Student: The target is a CYTH domain-containing protein from Erysipelotrichaceae.

Target sequence: MYDQIERELKVLITKDEYETLLRSYDFGKPVIQKNVYFDDDKGSVRQLGALRIRTVNGKRILTLKIRKDSITQTELEKETDTENISAITDSEIRNWFALYQIPDALHPFASSETVRRIAELPNAELCLDISRFGNRTDYEIEYEYKKDHDGIHCFNEILSRVGLVYEKNAPSKLARAVQYSSDQNL

Starting minibinder: GLTYTLDQEITIKKGKKSVPVQVIVKALSTDDAEVYVDGKKVDVMIVVNKEGDDLMVMFQISKKVNGETYTAVVIVTISPDGKSAEIEVEND

The two are predicted to dock like this:
Amino acid sequence: MYDQIERELKVLITKDEYETLLRSYDFGKPVIQKNVYFDDDKGSVRQLGALRIRTVNGKRILTLKIRKDSITQTELEKETDTENISAITDSEIRNWFALYQIPDALHPFASSETVRRIAELPNAELCLDISRFGNRTDYEIEYEYKKDHDGIHCFNEILSRVGLVYEKNAPSKLARAVQYSSDQNL
Amino acid sequence: GLTYTLDQEITIKKGKKSVPVQVIVKALSTDDAEVYVDGKKVDVMIVVNKEGDDLMVMFQISKKVNGETYTAVVIVTISPDGKSAEIEVEND
């Protein structure tokens, strides 16, 4: 699989805003996603983007994200049989690691759990997330483009239901997982 | 309020077929719980925003009967006083 471009807008919301948005659109069933993020001791992958193995519906999916701009990233994904990233022998994944100079000394360093519900829109997927980072919980709405269109206008119509306006993306789930792990009150 | 046990049989479905599943949810504190499905402990996602909020306990059930696998996601919301709970079952 060649690279895939992902464009998304995302905003942190309150629990009450989450509940209002959940009732406002035809959201599907919840899906539980468990994420483990990998990097070396220097944070080499975080300079580029993110590397994770996501467990969802009994499957493990390796995802390599490479940042392009504030809302856009290359997203390379493939199912894998293992949680041990150094044991992966899949030639396509190894080629990605070579292409982007991913280091050899990778280890797990952060994790998160997310319950996601998706509503399909004409030009986008609307995702409502509850994410846990240790003892911290975030509520989040994401607007994931499926086609080129005025997504900020469309997202602002959605956000107006809860009195919000899109200004810039919230920090990534990985950035929040790292930030919150510094909390000594676990 | 700090402890609560829900012990309930629920039904999970696949097309016209359904199977019963015994679910035990033990709220151990305002931010911790254990879940047993047909007597076997399962992994859970526990969510609480702050002290005094509901305790939300989410887990997946996977049960194989006669070569067919039945799956569902279950969300149990336990009141902060530990006197009530709501159950949502989302079949595959």

Tutor: Every structure here, and every gain, loss or tie, is computed rather than measured.

Student: The first step is E90Y, in a binder strand where Glu90 rests against the target's Pro30. Keep or toss, going by predicted binding?

Tutor: Keep; predicted binding improves greatly, and E90Y enters the parent sequence. Tyr90 lies against target Lys29 and Pro30 and hydrogen-bonds to target Arg117, which loses its salt bridge with binder Glu88. The broad ring and its hydroxyl probably more than repay that loss.

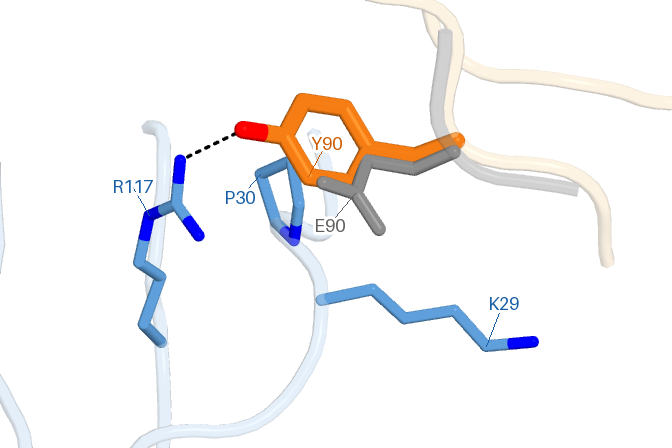
E90Y, with the old side chain in gray, the new one in orange, and target Lys29, Pro30 and Arg117 in blue. The close-ups each come from a single predicted structure, whose polar contacts are dashed; only those that persist from model to model count as bonds in the text.

Student: Binder Met45, in a strand, nestles among target Glu113, Thr114, Val115, Ile130 and Ser131. Is M45P predicted to bind more strongly or more weakly than the parent sequence?

Tutor: More weakly, so Met45 stays. Pro45 only grazes target Arg132, and although some contacts form elsewhere, binder Ile46 loses its backbone hydrogen bond to that arginine. Proline likely distorts the strand while leaving methionine's patch poorly covered.

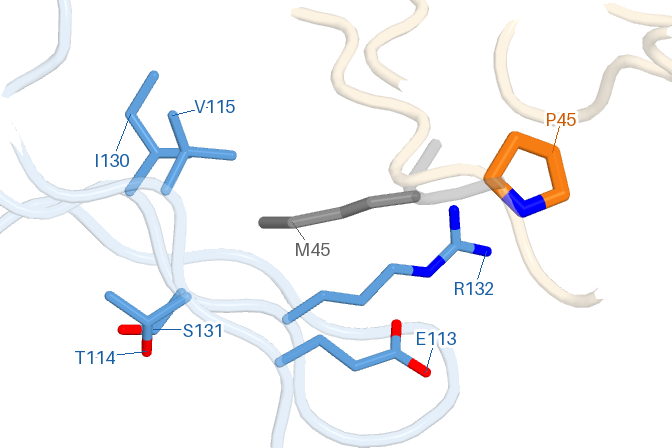
M45P with target Glu113, Thr114, Val115, Ile130, Ser131 and Arg132.

Student: On that same patch, is the M45F variant predicted to be the better binder?

Tutor: No, predicted comparable, and it is not carried forward. Phe45 keeps methionine's contacts and adds target Arg132. Another large hydrophobic side chain can apparently do the same job.

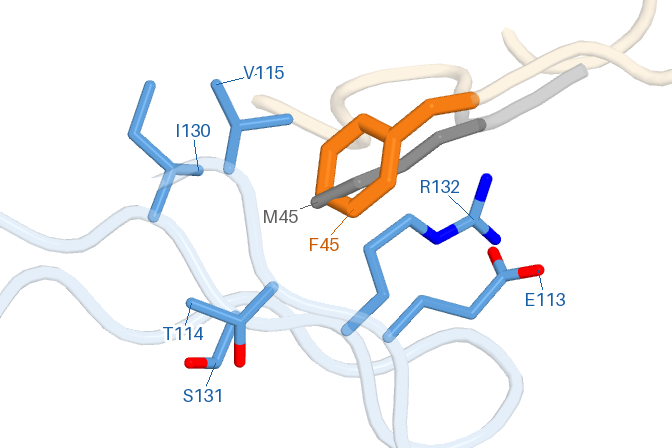
M45F with target Glu113, Thr114, Val115, Ile130, Ser131 and Arg132.

Student: Binder Phe59, in another strand, just brushes target Ile32. F59M: keep or toss?

Tutor: Either. Predicted binding is about the same, and Phe59 remains. Met59 makes similarly faint contact with Ile32, which suggests that neither side chain adds much to the interface.

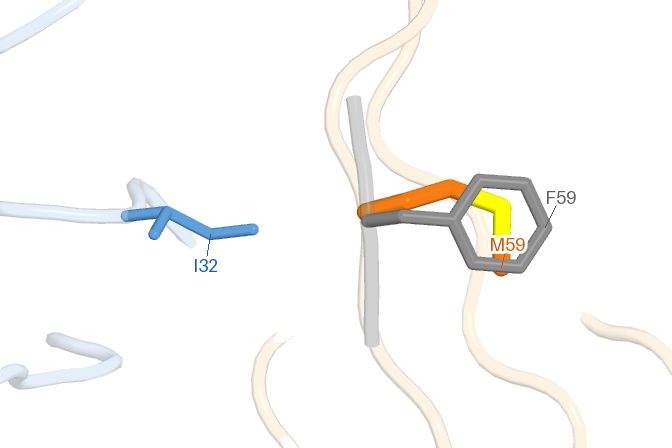
F59M with target Ile32.

Student: Asn49, in a binder loop, leans on target Lys15 and Tyr139. Is N49D a stronger or weaker binder in the predictions?

Tutor: Neither, about on par, so Asn49 stays. Aspartate only skims those residues, while binder Val47 gains contact with target Arg132. A negative charge near the lysine brings no evident net benefit.

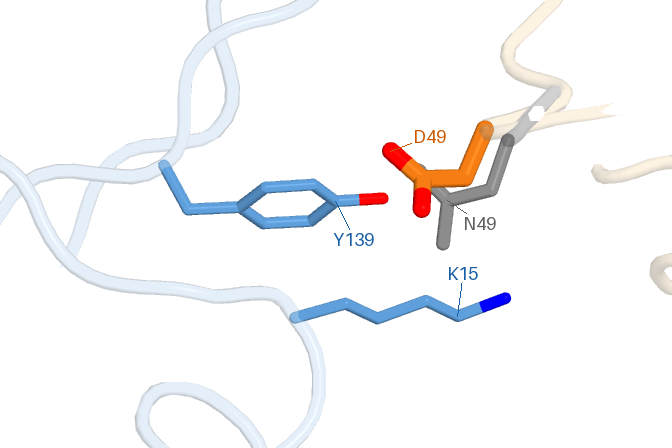
N49D with target Lys15 and Tyr139.

Student: Y90L replaces the binder tyrosine that meets target Lys29, Pro30 and Arg117. Is it predicted to bind better?

Tutor: No, predicted far worse, so Tyr90 is retained. The variant cannot be placed reliably on the target, leaving its contacts unknown. Since both leucine and glutamate trail tyrosine, the ring, the hydroxyl or both probably matter.

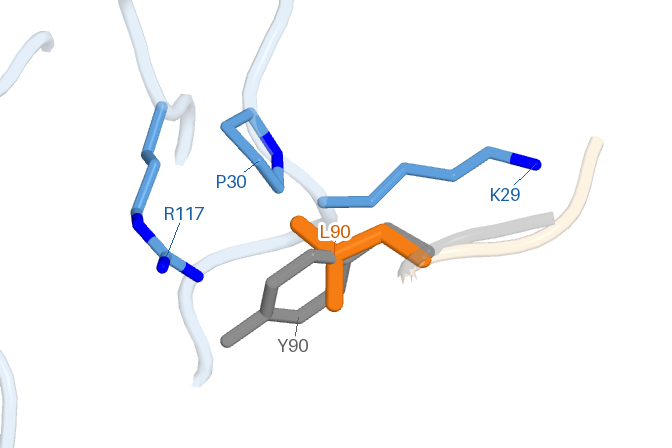
Y90L, laid onto the parent sequence's pose, with target Lys29, Pro30 and Arg117.

Student: The next step returns to binder Asn49, beside target Lys15 and Tyr139. N49H: keep or toss?

Tutor: Either. Computed binding is essentially unaffected, and the parent sequence stands. His49 sits against the same residues. With asparagine, aspartate and histidine faring alike, this position looks tolerant.

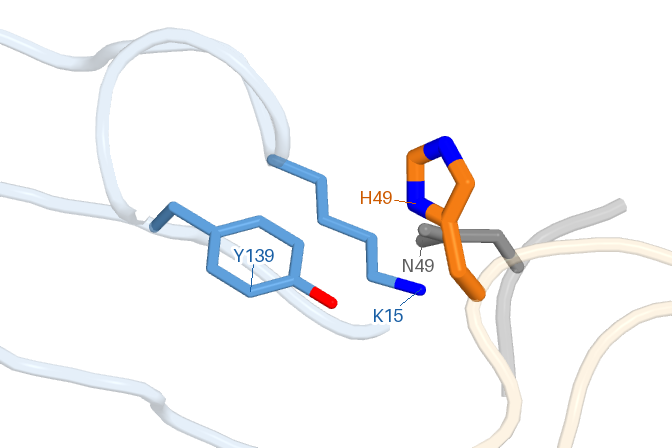
N49H with target Lys15 and Tyr139.

Student: M45H changes the binder methionine covering the patch around target Val115 and Ile130. Is binding expected to be stronger or weaker?

Tutor: Much weaker, so Met45 stays. No trustworthy bound arrangement emerges to supply new contacts. Phenylalanine is tolerated here, so the trouble is more likely histidine's polarity on this partly hydrophobic patch than the bulk of a ring.

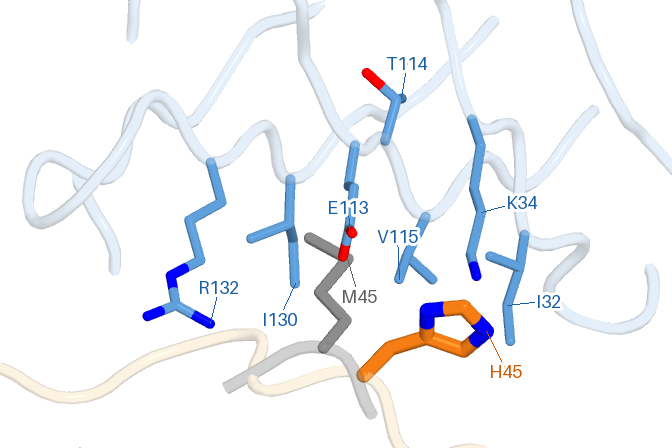
M45H with target Ile32, Lys34, Glu113, Thr114, Val115, Ile130 and Arg132.

Student: Val48, in a binder loop, hardly reaches target Thr137. Is V48P predicted to be the better binder?

Tutor: Yes, predicted better, and V48P joins the parent sequence. Pro48 settles against target Arg132, although binder Val47 and Asn49 ease away from target Ile130 and Lys15, respectively. Proline restricts the backbone, which may steady this loop in a useful shape, whereas it seems to disturb the strand at position 45.

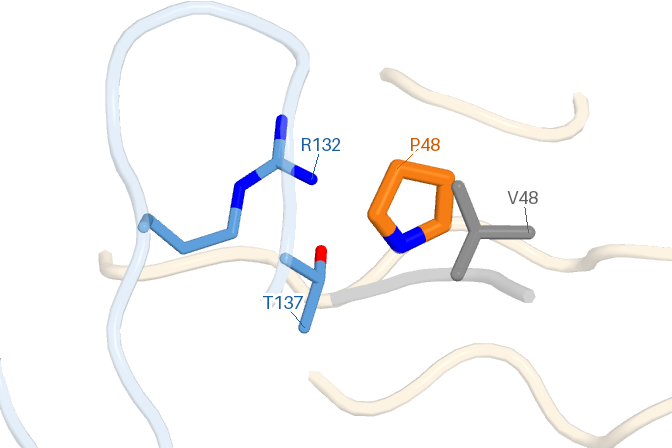
V48P with target Arg132 and Thr137.

Student: Binder Val47, at the strand's end, now has only light contact with target Ile130, Thr137 and Tyr139. V47N: keep or toss?

Tutor: Toss; predicted binding worsens sharply. Asn47 gains a hydrogen bond to Tyr139, so the contacts alone do not explain the drop. Perhaps valine's preference for strands holds the backbone in shape, or asparagine pays too much to shed water.

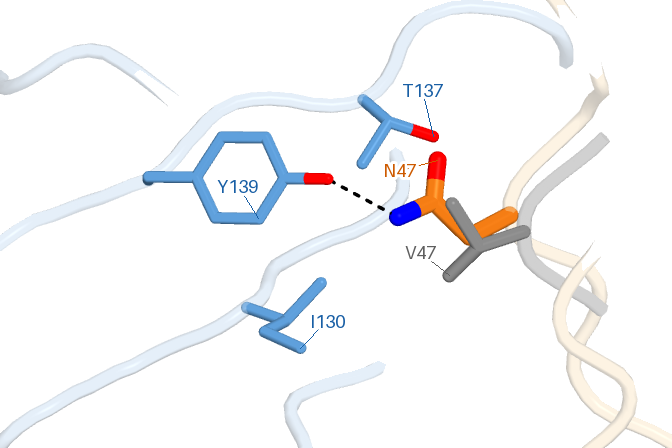
V47N with target Ile130, Thr137 and Tyr139.

Student: Binder Ile75 presses on target Pro30 from a strand. Is I75A modelled as a stronger or weaker binder than the parent sequence?

Tutor: Far weaker, so Ile75 remains. Ala75 has no lasting contact with the target, and the binder sits differently. A methyl group is probably too short to maintain the nonpolar contact with proline's ring.

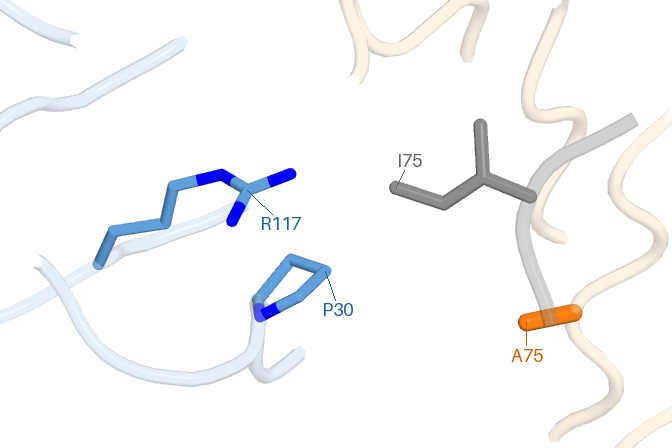
I75A with target Pro30 and Arg117.

Student: Thr71, on the same binder strand, makes no consistent contact with the target. Is T71S predicted to bind better?

Tutor: Yes, predicted better, so T71S is carried forward. Ser71 lightly touches target Asn57, and binder Gln60 now rests against that residue. Removing a methyl group may allow a closer approach, making the benefit largely indirect.

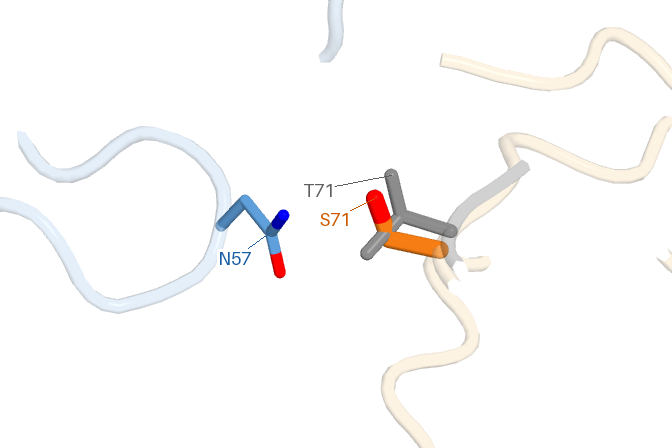
T71S with target Asn57.

Student: Further along that strand, binder Val73 fits against target Pro30 and Ile32. V73S: keep or toss?

Tutor: Toss; computed binding is much worse. The binder shifts position, with Ser73 touching Ile32 and hydrogen-bonding to target Lys34, but no longer lying against Pro30. A small polar side chain seems a poor match for that nonpolar surface.

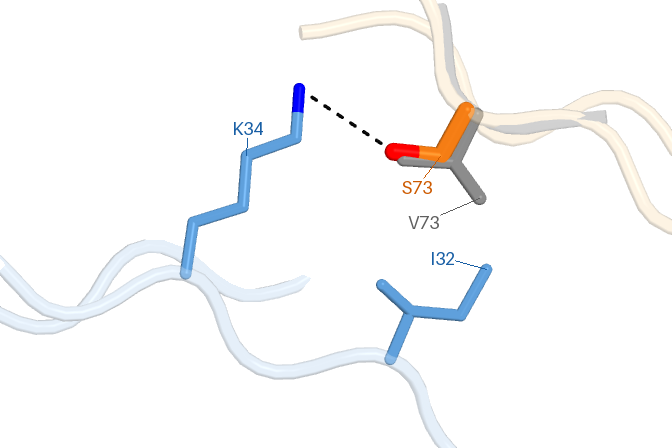
V73S with target Ile32 and Lys34, the old binder laid onto the new pose.

Student: Asp92, at the binder's tail, forms a salt bridge with target Lys29. Is D92Q expected to bind more strongly or more weakly?

Tutor: Far more weakly, so Asp92 stays. The binder adopts another pose, in which Gln92 hydrogen-bonds to target Glu113. The charge pair probably helps to position the binder in a way a neutral amide cannot.

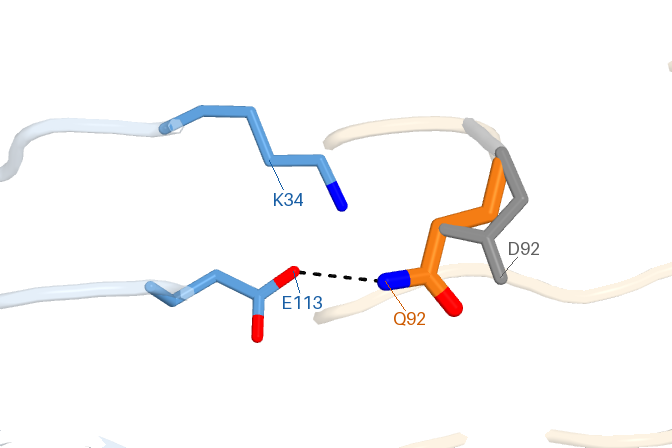
D92Q with target Lys34 and Glu113, the old binder laid onto the new pose.

Student: Lys50, in a binder loop, grazes target Asn135. Is the K50R variant predicted to be the better binder?

Tutor: No, predicted comparable, and Lys50 is kept. Arg50 hydrogen-bonds to the backbone of Asn135 but brings its positive charge near target Arg132. The bond and the repulsion may cancel.

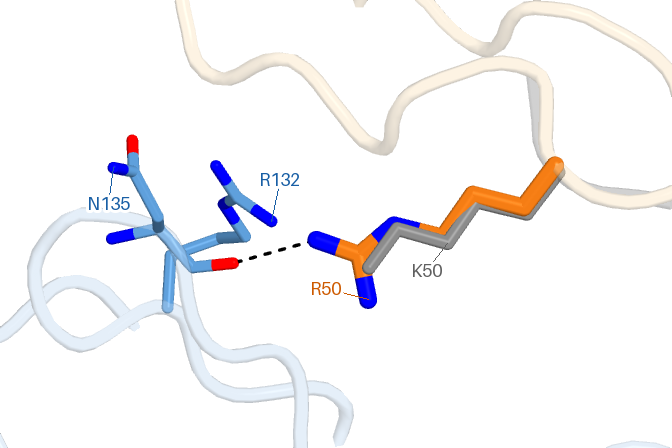
K50R with target Arg132 and Asn135.

Student: Which variant ranks highest overall?

Tutor: The one carrying E90Y, V48P and T71S, which is predicted to bind far better than the start.

Its sequence: GLTYTLDQEITIKKGKKSVPVQVIVKALSTDDAEVYVDGKKVDVMIVPNKEGDDLMVMFQISKKVNGETYSAVVIVTISPDGKSAEIEVYND

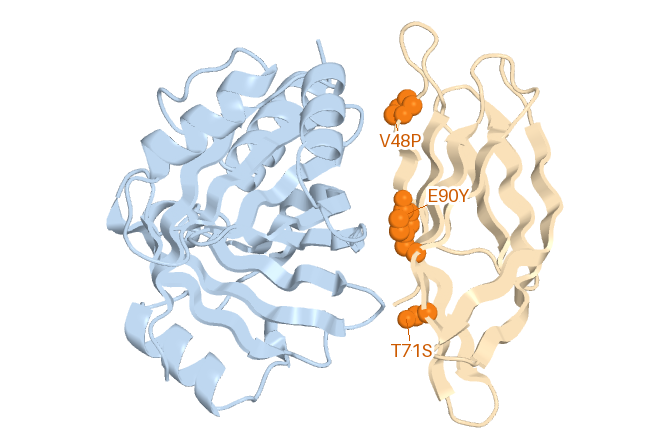
The whole final complex, with the target pale blue, the binder pale orange, and the side chains changed by E90Y, V48P and T71S as orange spheres.

Student: What does this target want from a binder?

Tutor: The predictions favor covering its nonpolar surfaces with well-fitted side chains. Around target Pro30 and Ile32, that means branched hydrophobic residues, binder Val73 and Ile75. Beside them, binder Tyr90 offers a ring to target Lys29 and Pro30 and a hydrogen bond to target Arg117, while binder Asp92 supplies a negative charge for the lysine. Around target Val115 and Ile130, they favor methionine or phenylalanine at binder position 45, in a strand that keeps Val47 and the backbone hydrogen bond from Ile46 to target Arg132.

At the margins, they favor proline at binder position 48 and serine at 71, while positions 49, 50 and 59 tolerate the edits tried. They disfavor proline or histidine at 45, shrinking Ile75, leucine at 90 and a neutral amide at 92. They also disfavor the polar replacements tried for binder Val47 and Val73, even though each brings a new hydrogen bond.